Walk-through of a minibinder against an archaeal exosome protein

The target is an exosome protein from Candidatus Verstraetearchaeota, and the sequence shown may be only one domain of it.

Target sequence: MISSLSLSTITHATEDPEKVKAALLNLLPKDLRTSITINQTSAKGHHGNPIILLNFEISDPESAKEVFSHILRSLPHTELSQIHDQLNLFYDGKSALFLRIDKQSAYLGSLRLSPSDDVIKLRVNFTRGDPSSISRFISSHLS

Starting minibinder, 64 residues: MEVLVIYPETGEEEIREFSSLEELLEWYKENRSRIMIGDPEGDVILELNATLEDVKNWYRYVYQ

Structure prediction before any mutation:
Amino acid sequence: MISSLSLSTITHATEDPEKVKAALLNLLPKDLRTSITINQTSAKGHHGNPIILLNFEISDPESAKEVFSHILRSLPHTELSQIHDQLNLFYDGKSALFLRIDKQSAYLGSLRLSPSDDVIKLRVNFTRGDPSSISRFISSHLS
Amino acid sequence: MEVLVIYPETGEEEIREFSSLEELLEWYKENRSRIMIGDPEGDVILELNATLEDVKNWYRYVYQ
Repeated sequence: MISSLSLSTITHATEDPEKVKAALLNLLPKDLRTSITINQTSAKGHHGNPIILLNFEISDPESAKEVFSHILRSLPHTELSQIHDQLNLFYDGKSALFLRIDKQSAYLGSLRLSPSDDVIKLRVNFTRGDPSSISRFISSHLS
Repeated sequence: MEVLVIYPETGEEEIREFSSLEELLEWYKENRSRIMIGDPEGDVILELNATLEDVKNWYRYVYQ
């Protein structure tokens, strides 16, 4: 069962922070977007350039489940099938599932998995990390 | 987990290993005014005097 969910990303020095925040919020159902506080953390990158870490966590299990379902329904069918068919590439085998969502596509309102480093990182925590239960939850969104 | 530790006063850098976020936070609390921390490659480095919440956010991004 899903216990919590977190989203995180960075704002590079050349990016508009408001657009990056909008990309994060686009992963949420519209009714949850106004209740979220995005945490900001100042940091420095590889060459001393300023960056901003953006992060929030949903600790209410029902809200976390609703957000995860929203993301699963928003992914292309082929990508959702990939997560289901190759669960070991996304699930750590214990308690957490990780997805990497393309940041630019999310800003434009389209959710896509991405292998790149410029992504929104999704972590979904489970109280009982039973692969069969996780697989069943994901597959319920395929039909 | 390996963490880059930077000592701005001397310019010294080292890699420290922590077994958990909890261990890192306990250590960081006592040292935050004297050091900065980052991932081992130096790609995301927290500023001096970053808060414990900043460290948690950084950890979530860097170590998933």

Every structure and every binding effect described here was computed, and none was measured.

The first mutant carried one substitution, Y61V, in the binder's second helix. After Y61V, the predicted affinity for the target was higher, so V61 became part of the reference. Y61 had lain against S8, T9, I10, L53 and K121 of the target, and its backbone hydrogen-bonded to K121. V61 kept that backbone bond and touched I10, L53 and N55 instead. Nearby, binder N57 gained contact with target N39, while binder D54 and N57 both lost hydrogen bonds to target T41. The gain came despite those losses, perhaps because a small, purely hydrophobic side chain suits this patch better than a bulky one with a polar hydroxyl.

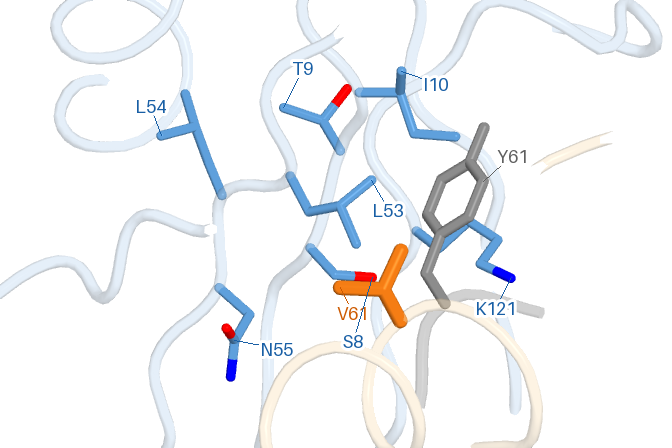
Y61V in close-up, with the old side chain gray, the new one orange and target residues S8, T9, I10, L53, L54, N55 and K121 blue. Here and below, any dashes link polar atoms that lie close in one sampled model; the discussion ignores those that don't recur across predictions.

The next mutant tested D43M, in a binder loop. I'd call D43M a loser for binding the target, going by the prediction, and the reference kept D43. The aspartate had hydrogen-bonded to H46 of the target. M43 still lay against H46, and its backbone bonded to the backbone there, but the side chain's own hydrogen bond was gone. Binder D54 and N57 regained hydrogen bonds to target T41, and binder R60 touched target N55, while N57 and V61 of the binder both lost contact with N55. The likeliest reason is that methionine, being uncharged and nonpolar, cannot replace the polar contact aspartate made with the histidine.

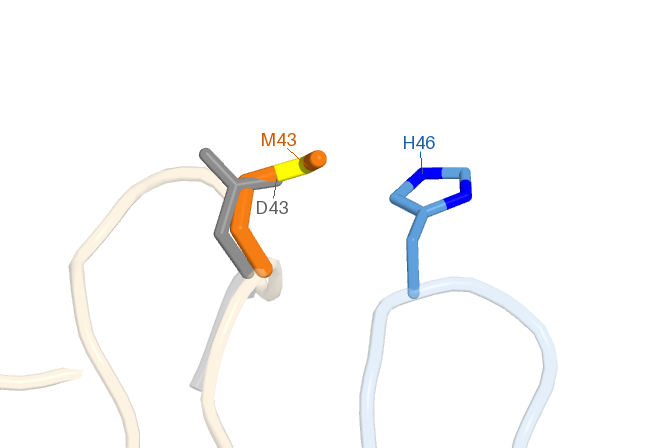
D43M in close-up, with target residue H46.

The mutant after that made a conservative change in the same loop, I45V. In the I45V variant, the binder's predicted hold on the target was about unchanged, and the reference stayed as it was, with I45. The recorded contact here was a hydrogen bond between the binder's backbone and the backbone of target K44, and it was present with either residue. Isoleucine and valine are both hydrophobic and differ little in size, which probably explains the tie.

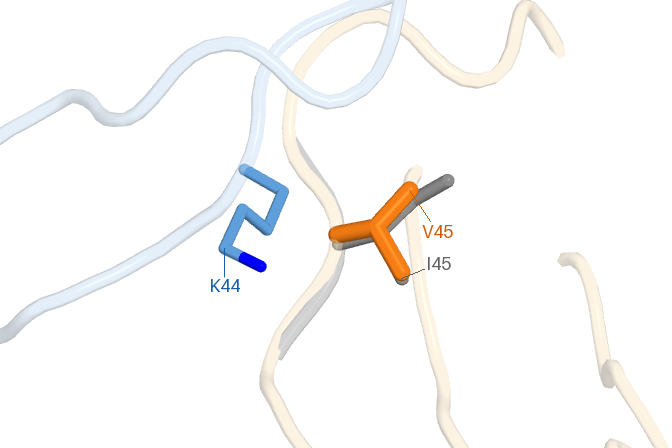
I45V in close-up, with target residue K44.

Q64N then shortened a polar side chain at the binder's C-terminal end. Following Q64N, this binder was predicted to bind the target more weakly, and Q64 stayed in the reference. Q64 had rested against R123 of the target. N64 did so too, and even added a hydrogen bond to R123, while binder N57 gained one to target T41. The only listed loss was the contact between binder V61 and target N55. The contacts therefore don't account for the drop; the shorter reach of asparagine may matter, but that is a guess.

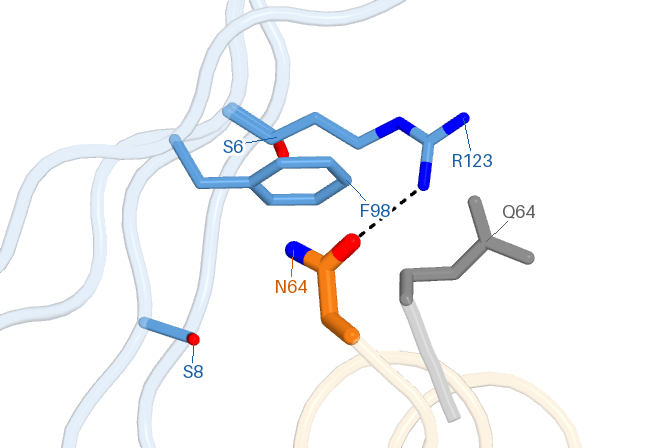
Q64N in close-up, with target residues S6, S8, F98 and R123.

Two substitutions came together in the next mutant: E47Q in the loop and V61L in the second helix. After E47Q and V61L, the predicted affinity for the target was lower, and neither was kept. E47 had formed a salt bridge with K44 of the target; Q47 made only slight contact with target S42 and K44. L61 kept the backbone bond to K121 and reached S8 and T9, but lost N55. Binder N57 also lost contact with target N39, although D54 gained a hydrogen bond to target T41 and R60 a salt bridge with target E57. Losing a negative charge opposite a lysine would be expected to cost something, but the pair can't be separated, so neither substitution can be blamed alone.

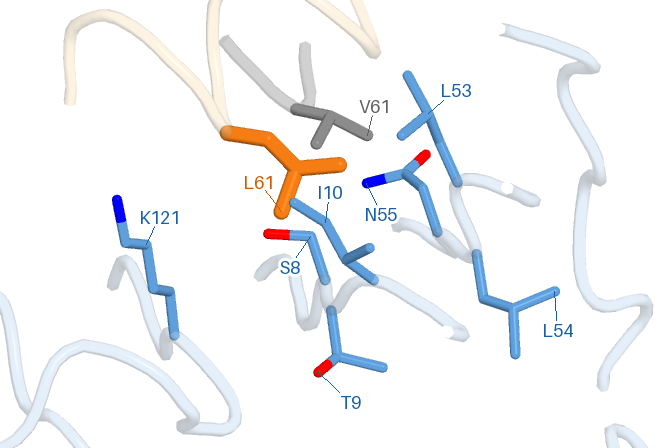
V61L in close-up, with target residues S8, T9, I10, L53, L54, N55 and K121.

R60Q replaced a charged residue in the second helix with a neutral one. I'd call R60Q a winner for binding the target, as far as the prediction goes, and Q60 joined the reference. The contacts offer almost no help in explaining why. Both R60 and Q60 only grazed N55 of the target, and no other contact was listed as changed. Removing a positive charge may have helped, but nothing in the modelled interface shows how.

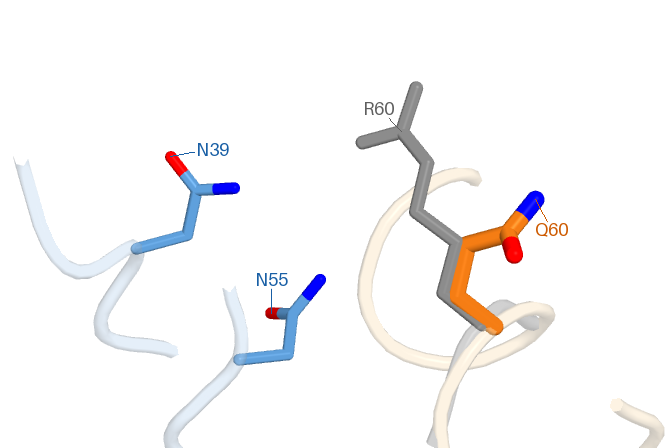
R60Q in close-up, with target residues N39 and N55.

The next mutant again had two substitutions: M36E in the binder's third strand and E47F in the loop. In the M36E and E47F variant, the binder's predicted hold on the target was stronger, and both were carried forward. M36 had made no lasting contact with the target, whereas E36 formed a salt bridge with K44. E47 had touched only K44, whereas F47 lay across S42, A43 and K44. Binder I45 also came to rest against K44, and binder D43 lost its hydrogen bond to target H46. A plausible reading is that the lysine now had a negative charge to pair with and a broad hydrophobic surface alongside, but the two substitutions share the credit.

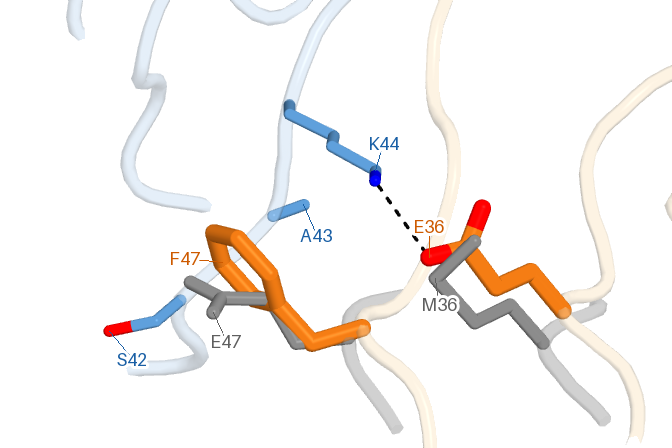
E47F and M36E in close-up, with target residues S42, A43 and K44.

L46I swapped one hydrophobic loop residue for another with the same number of atoms. Following L46I, this binder was predicted to bind the target far more weakly, and L46 stayed. L46 had brushed T41, S42 and A43 of the target, and I46 brushed only T41. Binder N57 also lost its hydrogen bond to target N39. These are small changes for so large a drop. The different branching of isoleucine may disturb the loop, but the contacts alone don't establish that.

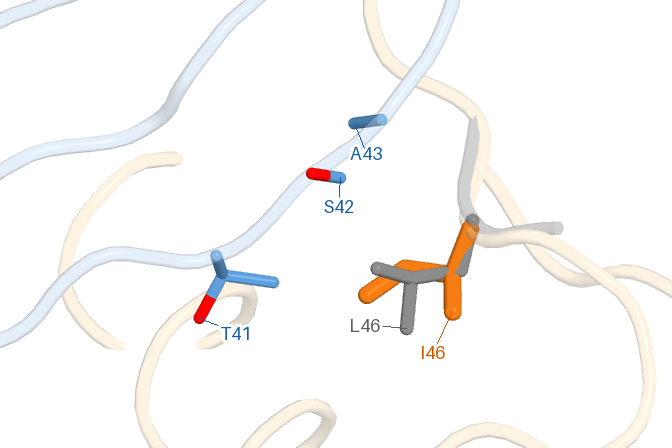
L46I in close-up, with target residues T41, S42 and A43.

V44D put a charged residue into the same loop. After V44D, the predicted affinity for the target was far lower, and the reference kept V44. The valine had sat against I51 and L53 of the target. D44 kept its contact with I51 but lost L53. Placing a negative charge beside two hydrophobic side chains is probably unfavorable, since the charge gives up water and gets no partner in return.

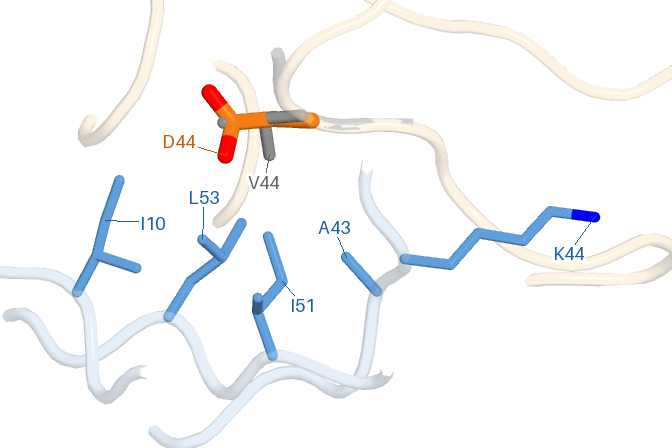
V44D in close-up, with target residues I10, A43, K44, I51 and L53.

Position 45 came up again, this time as I45S. I'd call I45S a loser for binding the target by prediction, and I45 remained in the reference. S45 kept the backbone-to-backbone hydrogen bond with K44 of the target but lost the side-chain contact with that lysine. Elsewhere, the backbones of binder G42 and D43 and the side chain of D43 gained hydrogen bonds to target H46, while N57 lost its bond to target N39 and V61 its contact with target N55. Serine is small and polar, so it probably can't supply the hydrophobic surface that isoleucine laid along the lysine.

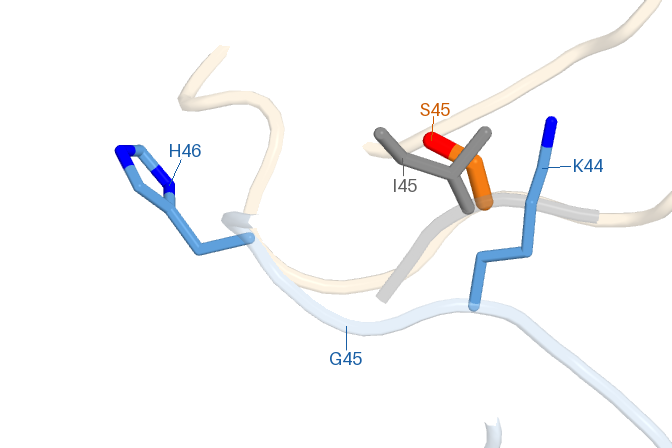
I45S in close-up, with target residues K44, G45 and H46.

N57L exchanged a polar residue in the second helix for a hydrophobic one. In the N57L variant, the binder's predicted hold on the target was far weaker, and N57 stayed. The asparagine had hydrogen-bonded to N39 of the target and touched both N39 and N55. L57 kept N55 and gained L53, but lost N39 altogether. Binder V44, V61 and Q64 lost contacts with target I51, N55 and R123 respectively, while D54 and Q60 gained hydrogen bonds to target T41 and N55. Leucine can't hydrogen-bond through its side chain, which makes it a poor match for the target's asparagines.

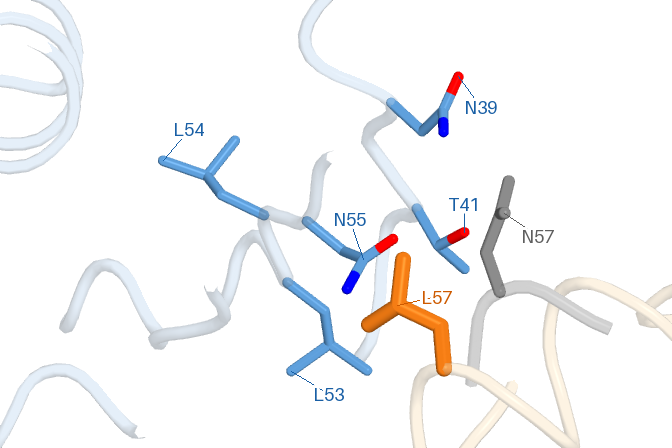
N57L in close-up, with target residues N39, T41, L53, L54 and N55.

V61I enlarged the valine in the second helix slightly. Following V61I, this binder was predicted to bind the target more weakly, and V61 was retained. The residue's own contacts were the same before and after: S8, I10, L53 and N55 of the target, plus the backbone bond to K121. What disappeared was binder N57's contact with target N39, including its hydrogen bond. The extra bulk of isoleucine may have shifted the helix enough to cost that neighbor its partner.

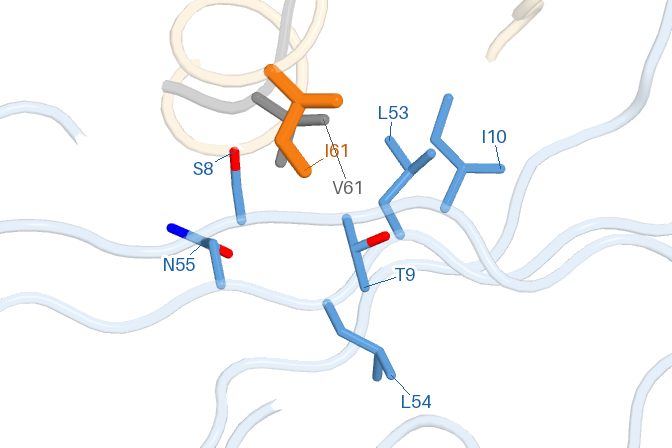
V61I in close-up, with target residues S8, T9, I10, L53, L54 and N55.

D43M was then tried a second time, now on the updated reference. After D43M, the predicted affinity for the target was far lower, and D43 stayed once more. In this reference, D43 made only light contact with K44, G45 and I51 of the target. With M43, the prediction no longer settled on a dependable placement of the binder, so there are no new contacts to compare. Losing a negative charge close to a lysine could contribute, though so light a contact hardly explains so large an effect.

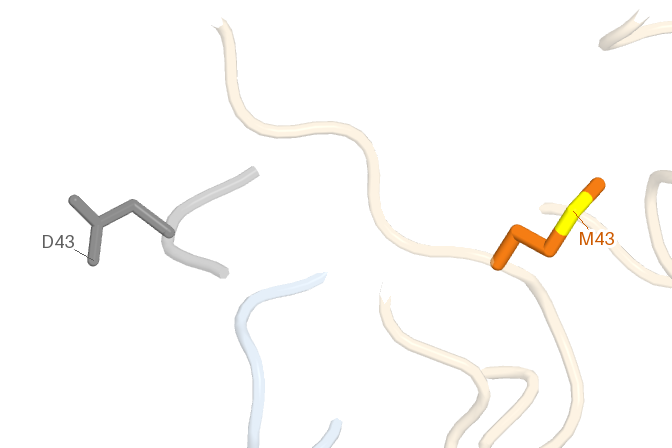
D43M laid onto the earlier design's pose, where no target residue is close enough to be drawn.

The next mutant paired D54T in the second helix with Q64E at the C-terminal end. I'd call D54T with Q64E a loser for binding the target by prediction, and neither was kept. T54 touched T41 of the target more lightly than D54 had. E64 exchanged a hydrogen bond to target R123 for a salt bridge, and binder Q60 gained a hydrogen bond to target S6. Against that, binder V44 lost target I51, and N57 lost both its contact and its hydrogen bond with target N39. A salt bridge to arginine is normally favorable, so the losses elsewhere probably outweighed it, but the pair can't be untangled.

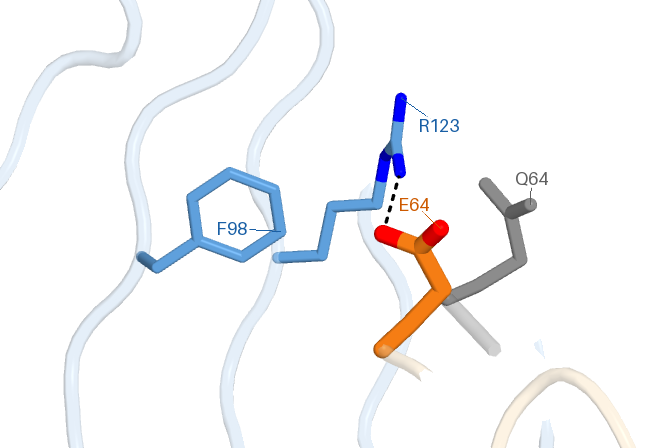
Q64E in close-up, with target residues F98 and R123.

F47Y added a hydroxyl to the loop's aromatic residue. In the F47Y variant, the binder's predicted hold on the target was about unchanged, and the reference kept F47. Both side chains lay against S42, A43 and K44 of the target, and Y47 also hydrogen-bonded to the backbone of A43. Since the aromatic ring was retained, the shared contacts probably matter most here, with the extra bond adding little overall.

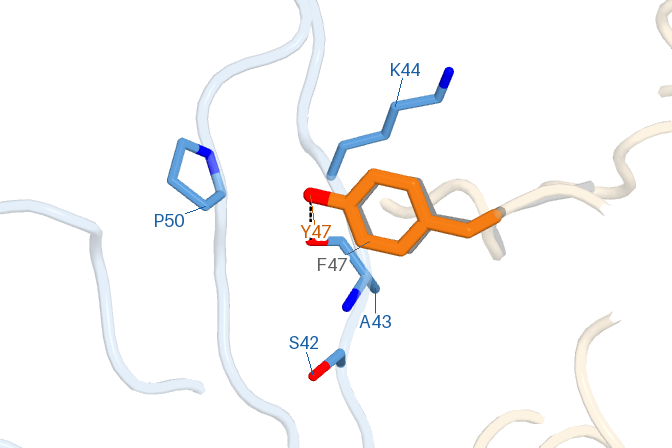
F47Y in close-up, with target residues S42, A43, K44 and P50.

E13L changed a residue in the binder's second strand that had made no lasting contact with the target. Following E13L, this binder was predicted to bind the target far more weakly, and E13 stayed. The whole binder was placed differently, with L13 now against T41, S42, A43, I51, I52 and L53 of the target. Those contacts belong to another arrangement, so they can't be added to the earlier interface. An exposed hydrophobic side chain may have drawn the target to a different face of the binder.

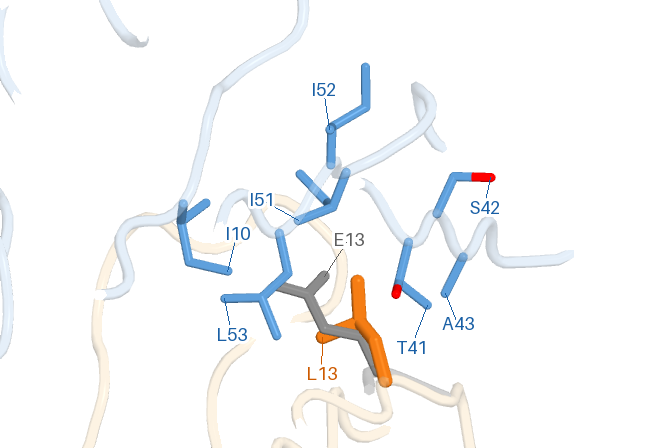
E13L, with the old binder laid onto the new pose, and target residues I10, T41, S42, A43, I51, I52 and L53.

Another mutant combined F47L in the loop with D54N in the second helix. After F47L and D54N, the predicted affinity for the target was about the same, and the reference was left alone. L47 touched the same S42, A43 and K44 of the target as F47 had, and N54 still rested against T41. Both replacements stay fairly close to the originals in character, which may be why little changed, though a small gain from one could be hiding a small loss from the other.

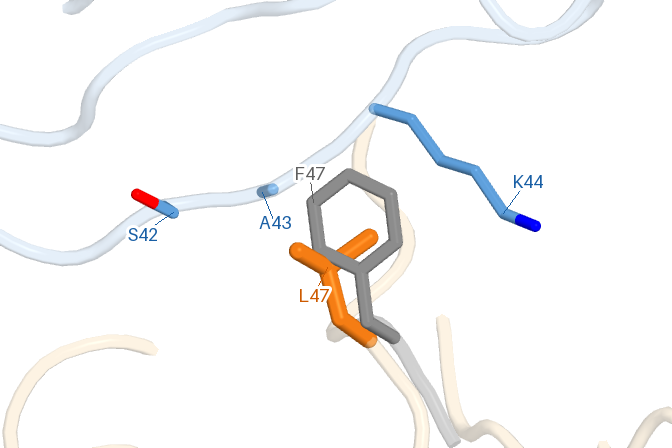
F47L in close-up, with target residues S42, A43 and K44.

The best design overall was therefore the reference carrying Y61V, R60Q, M36E and E47F, with predicted binding far stronger than at the start.

Final design: MEVLVIYPETGEEEIREFSSLEELLEWYKENRSRIEIGDPEGDVILFLNATLEDVKNWYQVVYQ

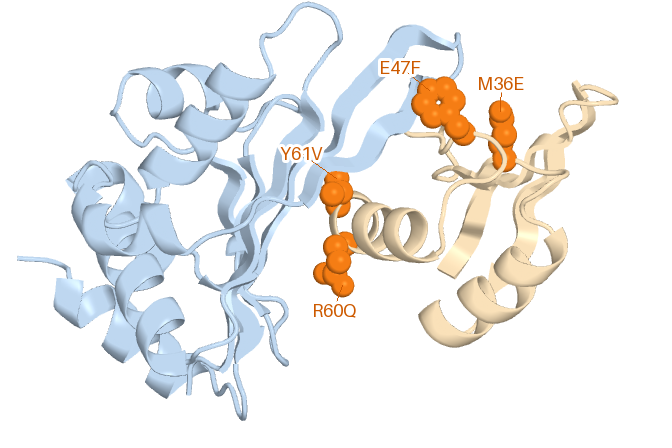
The whole final complex, with the target pale blue, the binder pale orange and the side chains that differ from the start shown as orange spheres.

Taken together, the predictions favor a binder that meets this target with a mixed surface, hydrophobic in some places and polar in others. Around target K44, they favor a hydrophobic side chain at binder position 47, where phenylalanine and tyrosine scored alike and leucine held up alongside D54N. A glutamate at position 36 can pair with the same lysine, though its benefit was only seen together with E47F. Position 45 favors isoleucine or valine over serine, and position 44 wants a small hydrophobic residue facing target I51 and L53, not a charge.

On the second helix, position 61 favors valine: tyrosine and isoleucine were both predicted to be weaker, and so was leucine, though only in company with E47Q. Position 57 favors asparagine, whose polar side chain suits target N39 and N55. W58, which lies against target L53, was never varied. Position 54 faces target T41 and seems to tolerate asparagine, while threonine was tested only beside Q64E, in a weaker pair. Glutamine at 64 suits target R123 better than the shorter asparagine, and glutamate there remains unresolved.

Some preferences rest on outcomes more than on contacts. Aspartate at 43, leucine at 46 and glutamine in place of arginine at 60 were all favored without a full explanation. The predictions also advise against a charge at 44, a hydrophobic replacement at 57, and a new hydrophobic residue at 13, outside the interface, where it can invite a different way of docking.